Our target is a TfoX N-terminal domain-containing protein from Verrucomicrobiota: MRDIPFGKTIKIHPLAWLWEPLEGDPSFMLRSMFGGKAAYLDGKLMLFFFKGEESEWRGMCVCTGHEHHESLIADFPALAPHPVLPKWLYLQEEHERFESVAEKIVALARRRDPRLGVIGKPRRKRGKGKRTAERSAPGRRTRRGRDL

Our starting binder is a nanobody: DVQLVESGGGLVQPGGSLRLSCAASGRTFSELTFGWFRQAPGKAREFVVAIDEDGNTLDAVSLEGRFTISRDNAKNTVYLQINSLRPEDTAVYYCASSSSSNALKFLFSGGYGYWGQGTLVTVSS

Predicted complex (target, then binder):
């Protein structure tokens, strides 16, 4: 881990360099979930970057459907069905070609390759610890408080 | 320590719906990841659906969205709503939980968490 400010260590996700090219996209959204990072483009979940304690749990999933597996594996033989989420394909960080294959896949996501992405947004509640409550800057409005 | 007690299993007809409950004992409920797993007779236990501490969910997409997990932090309870039941959904359903740092291991192997005793769901054709 690289030290950045004096007296403070900031943990940088080991795969952050892979999603950095996507950060300039106006539709890009990154969400934390299950100890990993979910990358969205155009409201589609494209890639999932997981950070486990063991090296076999560090890597990248291609979020896709079964109908695309054969084609994607033909293009990227390093991919395999995820053992727990078998609709997704995964690339282990320990794979000898991890960096080059992952960069090519991120480039596919950036181009909206039709084989990548699953429809739907994160299935989490709005805001932390809230239930359907609407949140806005209420002091400025006299109308309904839905102006988030 | 976390103790988990499932309830709500039973016999249902194909096409029906069922809601399972998992009551959790522990002061850190809001900080835990929960999952539902199932084991059909003669088969390995398999992942069904999970929910993390922020309410994000992952499901086994082969289940076609028929399985919905939710949590009620005020009641320390996790739910599994099962819709459009099919005979192949017959299994013992297990509630399980893990810390956020173990969430991926928990989802992959199930071996790093706390487990309930299971509740049987039978779908008769």
């Amino acid at each position: 881990m690289r030290d950045i400010p004096f007296g403070k260590t900031i943990k940088i996700h080991p795969l952050a360099w892979l999603w950095e090219p996507l950060e300039g996209d106006p539709s890009f959204m990154l969400r934390s979930m299950f100890g990993g990072k979910a990358a969205y483009l155009d409201g589609k979940l494209m890639l999932f970057f997981f950070k486990g304690e063991e090296s076999e749990w560090r890597g990248m999933c291609v979020c896709t459907g079964h109908e695309h597996h054969e084609s994607l594996i033909a293009d990227f033989p390093a991919l395999a069905p995820h053992p727990v989420l078998p609709k997704w394909l995964y690339l282990q960080e320990e794979h000898e070609r991890f960096e080059s294959v992952a960069e090519k896949i991120v480039a596919l996501a950036r181009r909206r390759d039709p084989r990548l992405g699953v429809i739907g947004k994160p299935r989490r509640k709005r805001g932390k610890g809230k239930r359907t409550a609407e949140r806005s800057a209420p002091g400025r409005r006299t109308r309904r408080g839905r102006d988030l | 320590d976390v103790q988990l007690v499932e309830s709500g299993g039973g016999l249902v007809q194909p096409g029906g719906s069922l809601r399972l409950s998992c009551a959790a004992s522990g002061r850190t409920f809001s900080e835990l990841t929960f999952g539902w797993f199932r084991q059909a007779p003669g088969k390995a236990r398999e992942f069904v659906v999970a929910i993390d501490e922020d309410g994000n969910t992952l499901d086994a997409v082969s289940l076609e969205g028929r399985f919905t997990i939710s949590r009620d932090n005020a009641k320390n309870t996790v739910y599994l709503q099962i819709n459009s039941l099919r005979p192949e959904d017959t299994a013992v359903y297990y509630c399980a939980s893990s810390s956020s740092s173990n969430a991926l291991k928990f989802l992959f192997s199930g071996g790093y968490g706390y487990w309930g005793q299971g509740t049987l769901v039978t779908v008769s054709s």

The site centers on the target's loop residue F34, surrounded by binder residues T33, A50, D52, L58, A103 and L107. Nearby, the target offers hydrophobic F50, W57, V84, L85 and W88, and acidic E53 and E54.

Numbering runs sequentially along each chain, without an antibody scheme, and mutations are always in the binder. Every structure here comes from a model, and every effect on binding is computed from those structures rather than measured.

## Candidate 1

We begin with A50L, L58W and K105Y. Originally, A50 touches target F34, L58 touches target M33, F34 and W88, and K105 pairs with target E53 and E54. The predicted outcome is a decline in binding.

Y105 cannot form those salt bridges, and the binder shifts, perhaps crowded by the larger side chains.

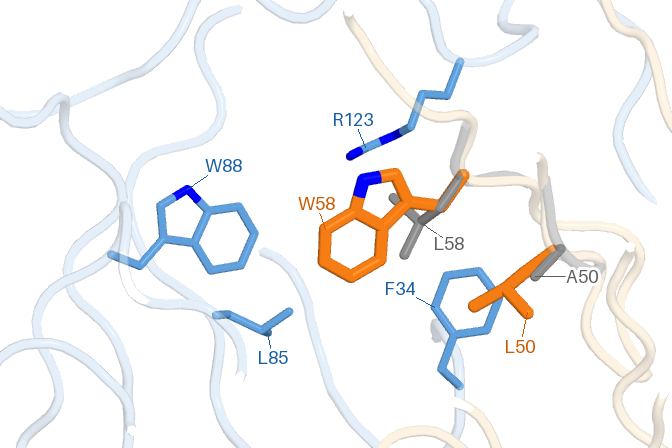
L58W and A50L beside target F34, L85 and W88, with the binders overlaid, old side chains gray, new ones orange and target residues blue. Each close-up shows one of several predicted models, with close polar atoms joined by dashes; the text follows the consensus of the predictions, so the two can differ.

## Candidate 2

Back at the start, we try N56A, L58W and F108Y. N56 hydrogen-bonds to target S32's backbone, L58 meets target F34, and F108 rests on target W57 and V84. This binder is expected to stick less well.

No reliable pose emerges, though alanine would forfeit that hydrogen bond.

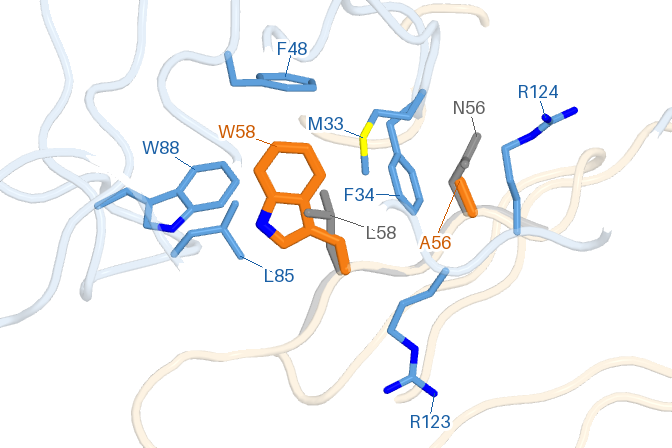
L58W and N56A on the earlier pose, near target M33, F34 and W88.

## Candidate 3

Next come G55D, N56Y and A103I. G55 has no lasting contact, N56 meets target S32 and M33, and A103 touches target F34. Modelled binding worsens.

The binder's placement is uncertain, so contacts cannot tell us why.

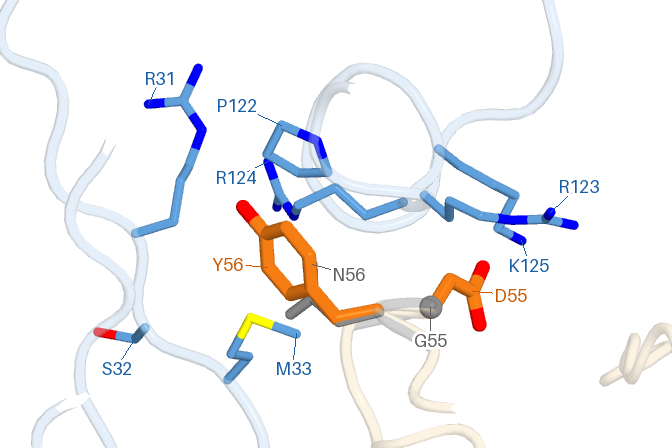
N56Y and G55D on the earlier pose, near target S32, M33 and R123.

## Candidate 4

D54H and L104M replace an aspartate grazing target R124 and a leucine against target F50. Carrying both, the binder improves in predicted binding and becomes our working design.

In a shifted pose, H54 meets target S32, while M104 reaches target F48 and F50. Flexible methionine may fit those rings better, but either mutation could be responsible.

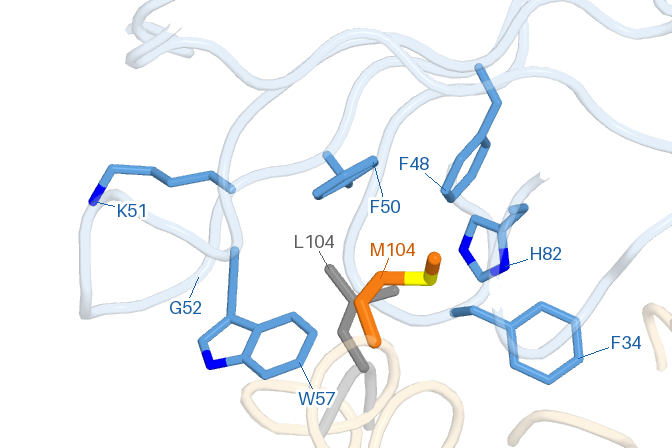
L104M among target F48, F50 and W57.

## Candidate 5

Now consider T33D, A103Y and S109R. T33 and A103 touch target F34, while S109 grazes target W57 and V84. Computed affinity decreases.

R109 gains a salt bridge to target E56, but D33 loses its contact and others slip elsewhere. A charge beside target F34 is plausibly unwelcome.

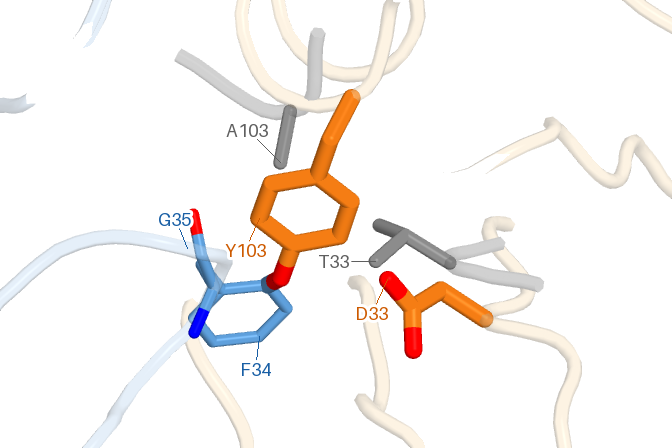
A103Y and T33D beside target F34 and G35.

## Candidate 6

Here we make D52F, S100Y and S109V. D52 hydrogen-bonds to target F34's backbone, while both serines only brush the target. The change is predicted to hurt binding badly.

We get no dependable pose, but phenylalanine cannot supply that bond, which may matter.

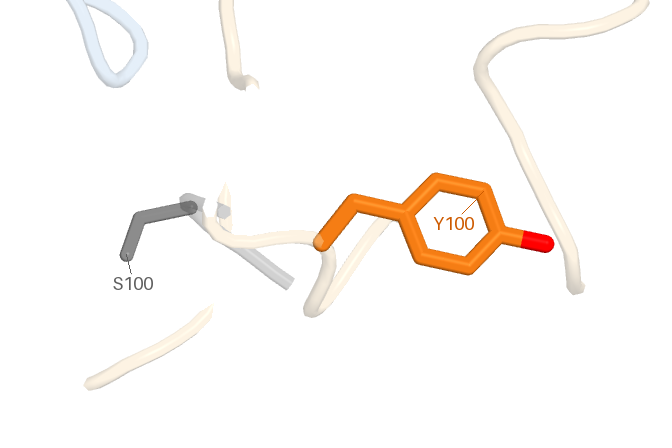
S100Y on the earlier pose, with no target residue close enough to draw.

## Candidate 7

Take L107I, F108W and S109T. L107 touches target F34, F108 now sits among target F50, W57, H82, P83, V84 and Y90, and S109 skims that pocket. The predicted outcome is an improvement, so all three join the working design.

W108 may fill the pocket more fully, though its contribution isn't isolated. I107 keeps target F34, and T109 settles against target W57. As the pose shifts, binder D59 pairs with target K121, and binder V61 reaches target P86.

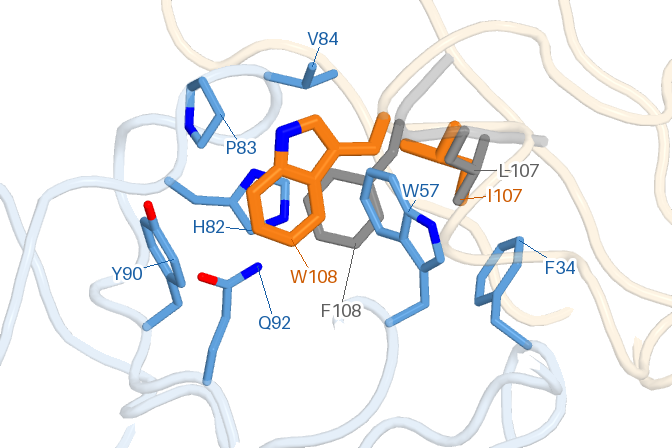
F108W and L107I, overlaid, beside target F34, W57, H82 and Y90.

## Candidate 8

T57L, I107L and W108M alter a threonine grazing target F34 and K121, an isoleucine on target F34, and the pocket tryptophan. This binder is expected to stick far worse than the working design.

M108 keeps the same neighbors, perhaps covering them less well than a broad ring. Binder D59 also loses its salt bridge.

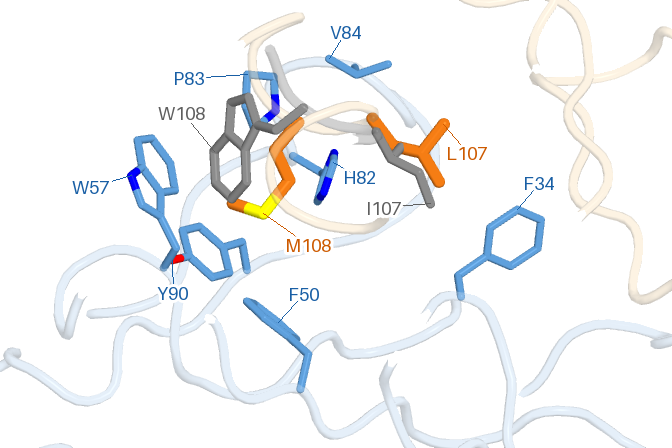
W108M and I107L beside target F34, F50, W57 and Y90.

## Candidate 9

We turn to L58N, S100A and N102F. L58 lies against target M33, F34, L85 and W88, while the other two make glancing contacts. Modelled binding worsens sharply.

The binder sits differently, with N58 touching only target F34, and A100 and F102 touching nothing steadily. A polar amide probably suits leucine's greasy patch poorly.

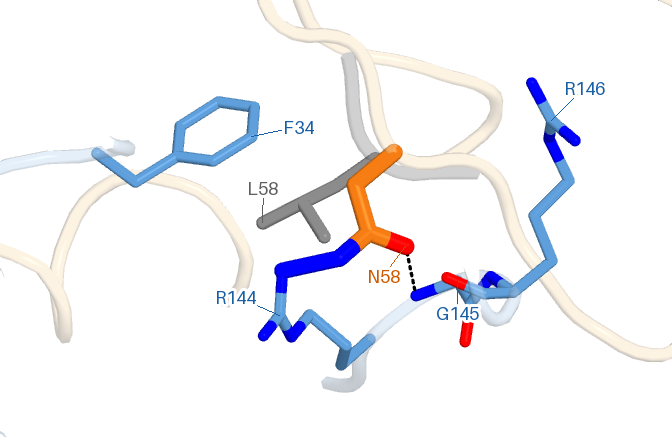
L58N, overlaid, near target F34, R144 and R146.

## Candidate 10

T57L and N102F change two peripheral residues, one skimming target F34 and K121, the other target E53. Carrying them, the binder is greatly impaired in predicted binding.

Neither newcomer packs firmly, and binder D59 and K105 lose their salt bridges. The shifted pose may be the real cost.

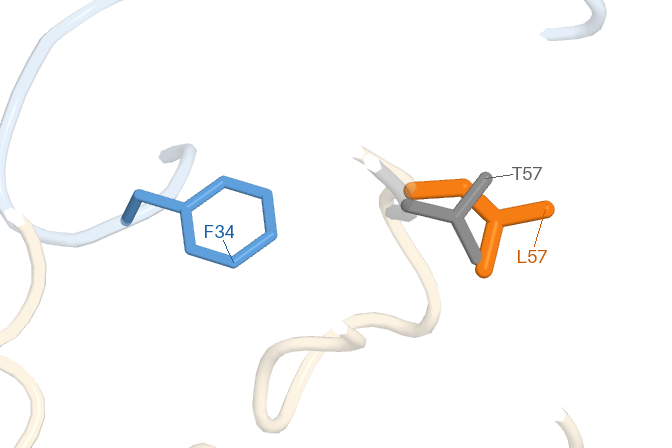
T57L, overlaid, beside target F34.

## Candidate 11

With T33L and Y112S, we replace a threonine on target F34 and a tyrosine hydrogen-bonded to target E54. Computed affinity roughly holds, and we keep the working design.

L33 preserves the contact, while S112 disengages and binder D59 loses its salt bridge. Those polar links may be dispensable, unless leucine compensates.

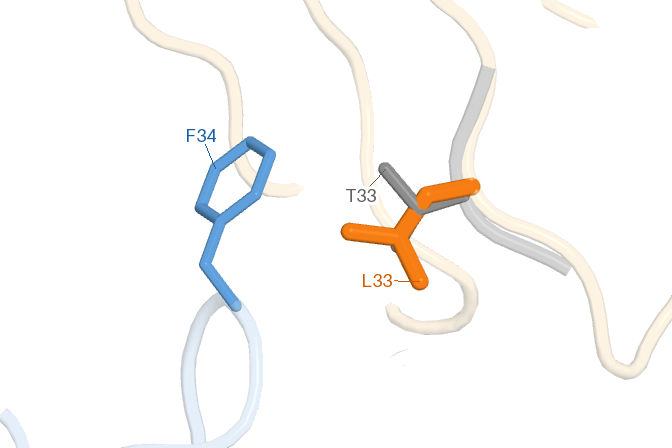
T33L beside target F34.

## Candidate 12

D52L and N56R replace the residues hydrogen-bonded to the target backbone at F34 and S32. This change is predicted to hurt binding severely.

No trustworthy pose results. Short polar side chains probably suit that backbone better.

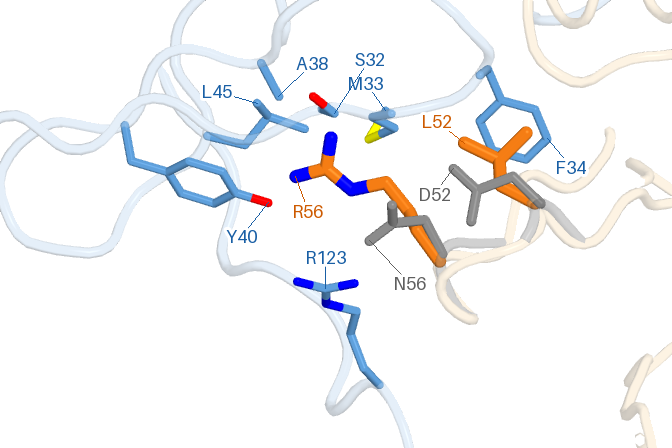
N56R and D52L on the earlier pose, near target S32, F34 and R123.

## Candidate 13

Next are T33M and S101Y. T33 touches target F34, and S101 brushes target K51, G52 and E53. The predicted outcome is a decline.

Y101 lies against that loop, but binder M104 loses target F48, and binder W108 loses target F50 and H82. New contacts seem to come at the pocket's expense.

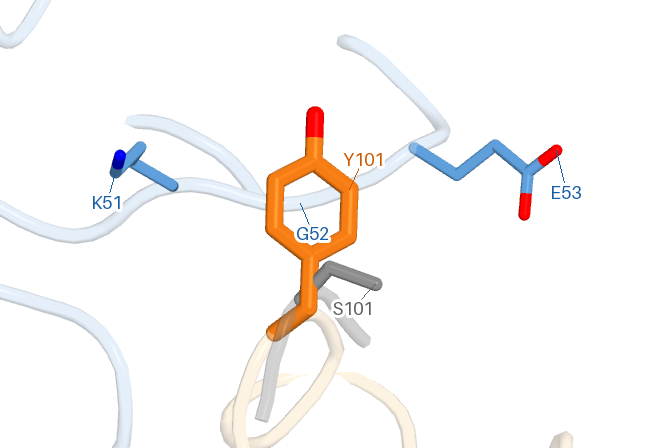
S101Y beside target K51, G52 and E53.

## Candidate 14

Consider L58D, N102D and K105A. L58 occupies its hydrophobic patch, N102 grazes target E53, and K105 pairs with target E54. This binder is expected to stick far less well.

Its pose is unresolved. Burying a charge and making the binder more negative beside an acidic loop are both plausible costs.

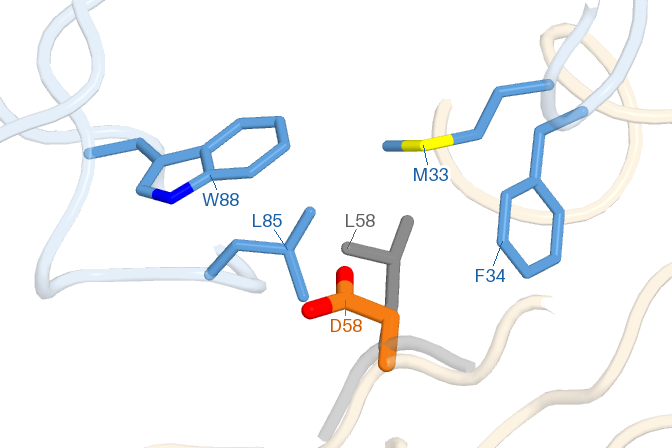
L58D on the earlier pose, among target M33, F34, L85 and W88.

## Candidate 15

Now we try N102F, A103L and Y112N, where the old residues skim target E53, touch target F34 and hydrogen-bond to target E54, respectively. Modelled binding worsens greatly.

Of the three, only L103 makes steady contact. Its bulk may drive the shift that separates binder W108 from target F50, though every candidate with N102F has fared similarly.

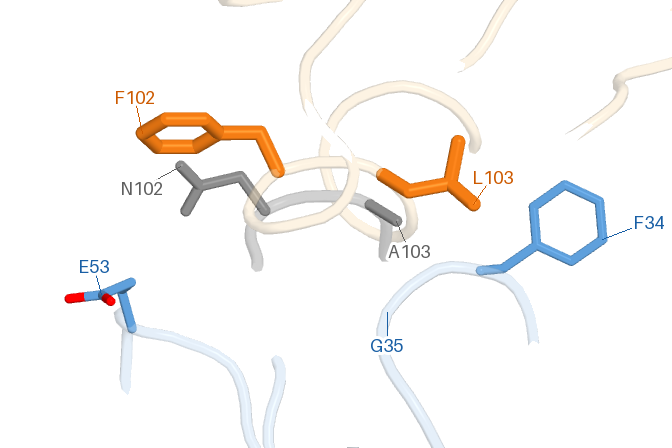
N102F and A103L near target F34, G35 and E53.

## Candidate 16

A50S and L58V change two neighbors of target F34, with L58 also reaching target M33, L85 and W88. Computed affinity decreases.

S50 keeps its contact, but V58 misses target M33 and W88, probably because valine is too short.

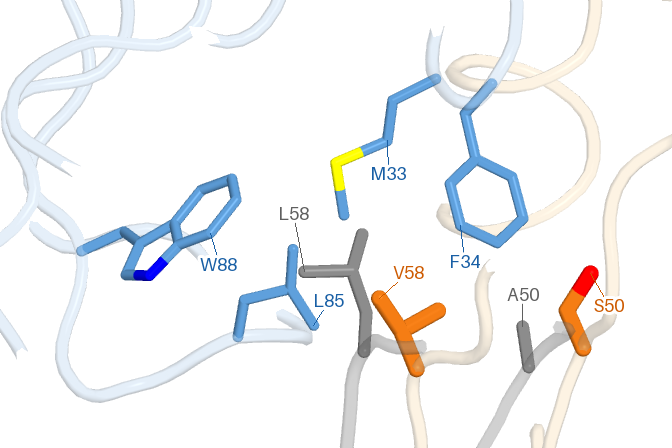
L58V and A50S among target M33, F34, L85 and W88.

## Candidate 17

L58V and Y112P replace that same leucine and the tyrosine on target E54. The pair is predicted to hurt binding.

The pose shifts, P112 makes no lasting contact, and V58 retains only target F34, again suggesting too little reach.

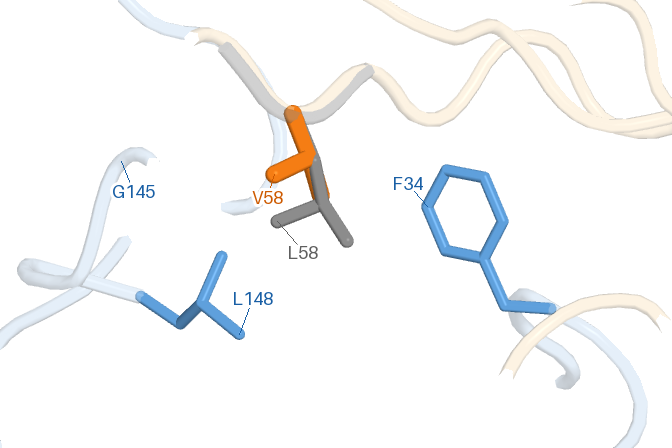
L58V, overlaid, near target F34, G145 and L148.

## What this target wants

Our best design is candidate 7, carrying D54H, L104M, L107I, F108W and S109T: DVQLVESGGGLVQPGGSLRLSCAASGRTFSELTFGWFRQAPGKAREFVVAIDEHGNTLDAVSLEGRFTISRDNAKNTVYLQINSLRPEDTAVYYCASSSSSNAMKFIWTGGYGYWGQGTLVTVSS

It is predicted to bind far better than the start, with moderate confidence in its interface.

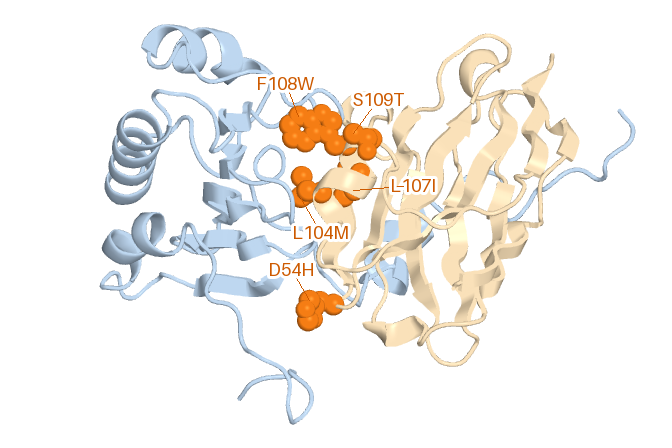
The final complex, with the target pale blue, the binder pale orange and mutated side chains as orange spheres.

The predictions favor enclosing target F34 with compact side chains at binder positions 50 and 103, an uncharged one at 33, and aliphatic ones at 58 and 107. Leucine at 58 spans the neighboring hydrophobic patch. They also favor short, polar D52 and N56 on the binder for bonding to the target's backbone.

Against the target's aromatic pocket, the preferred binder combination is flexible M104, broad W108 and small T109. At the edges, binder H54 meets target S32, and positive binder K105 complements target E54.

Because mutations always come in groups, the warnings are inferences. The predictions discourage shortening, enlarging or adding polarity to binder L58, giving up the backbone hydrogen bonds or lysine's charge, and crowding target F34. They also argue against hydrophobic bulk at binder positions 57 and 102, where it finds little to touch.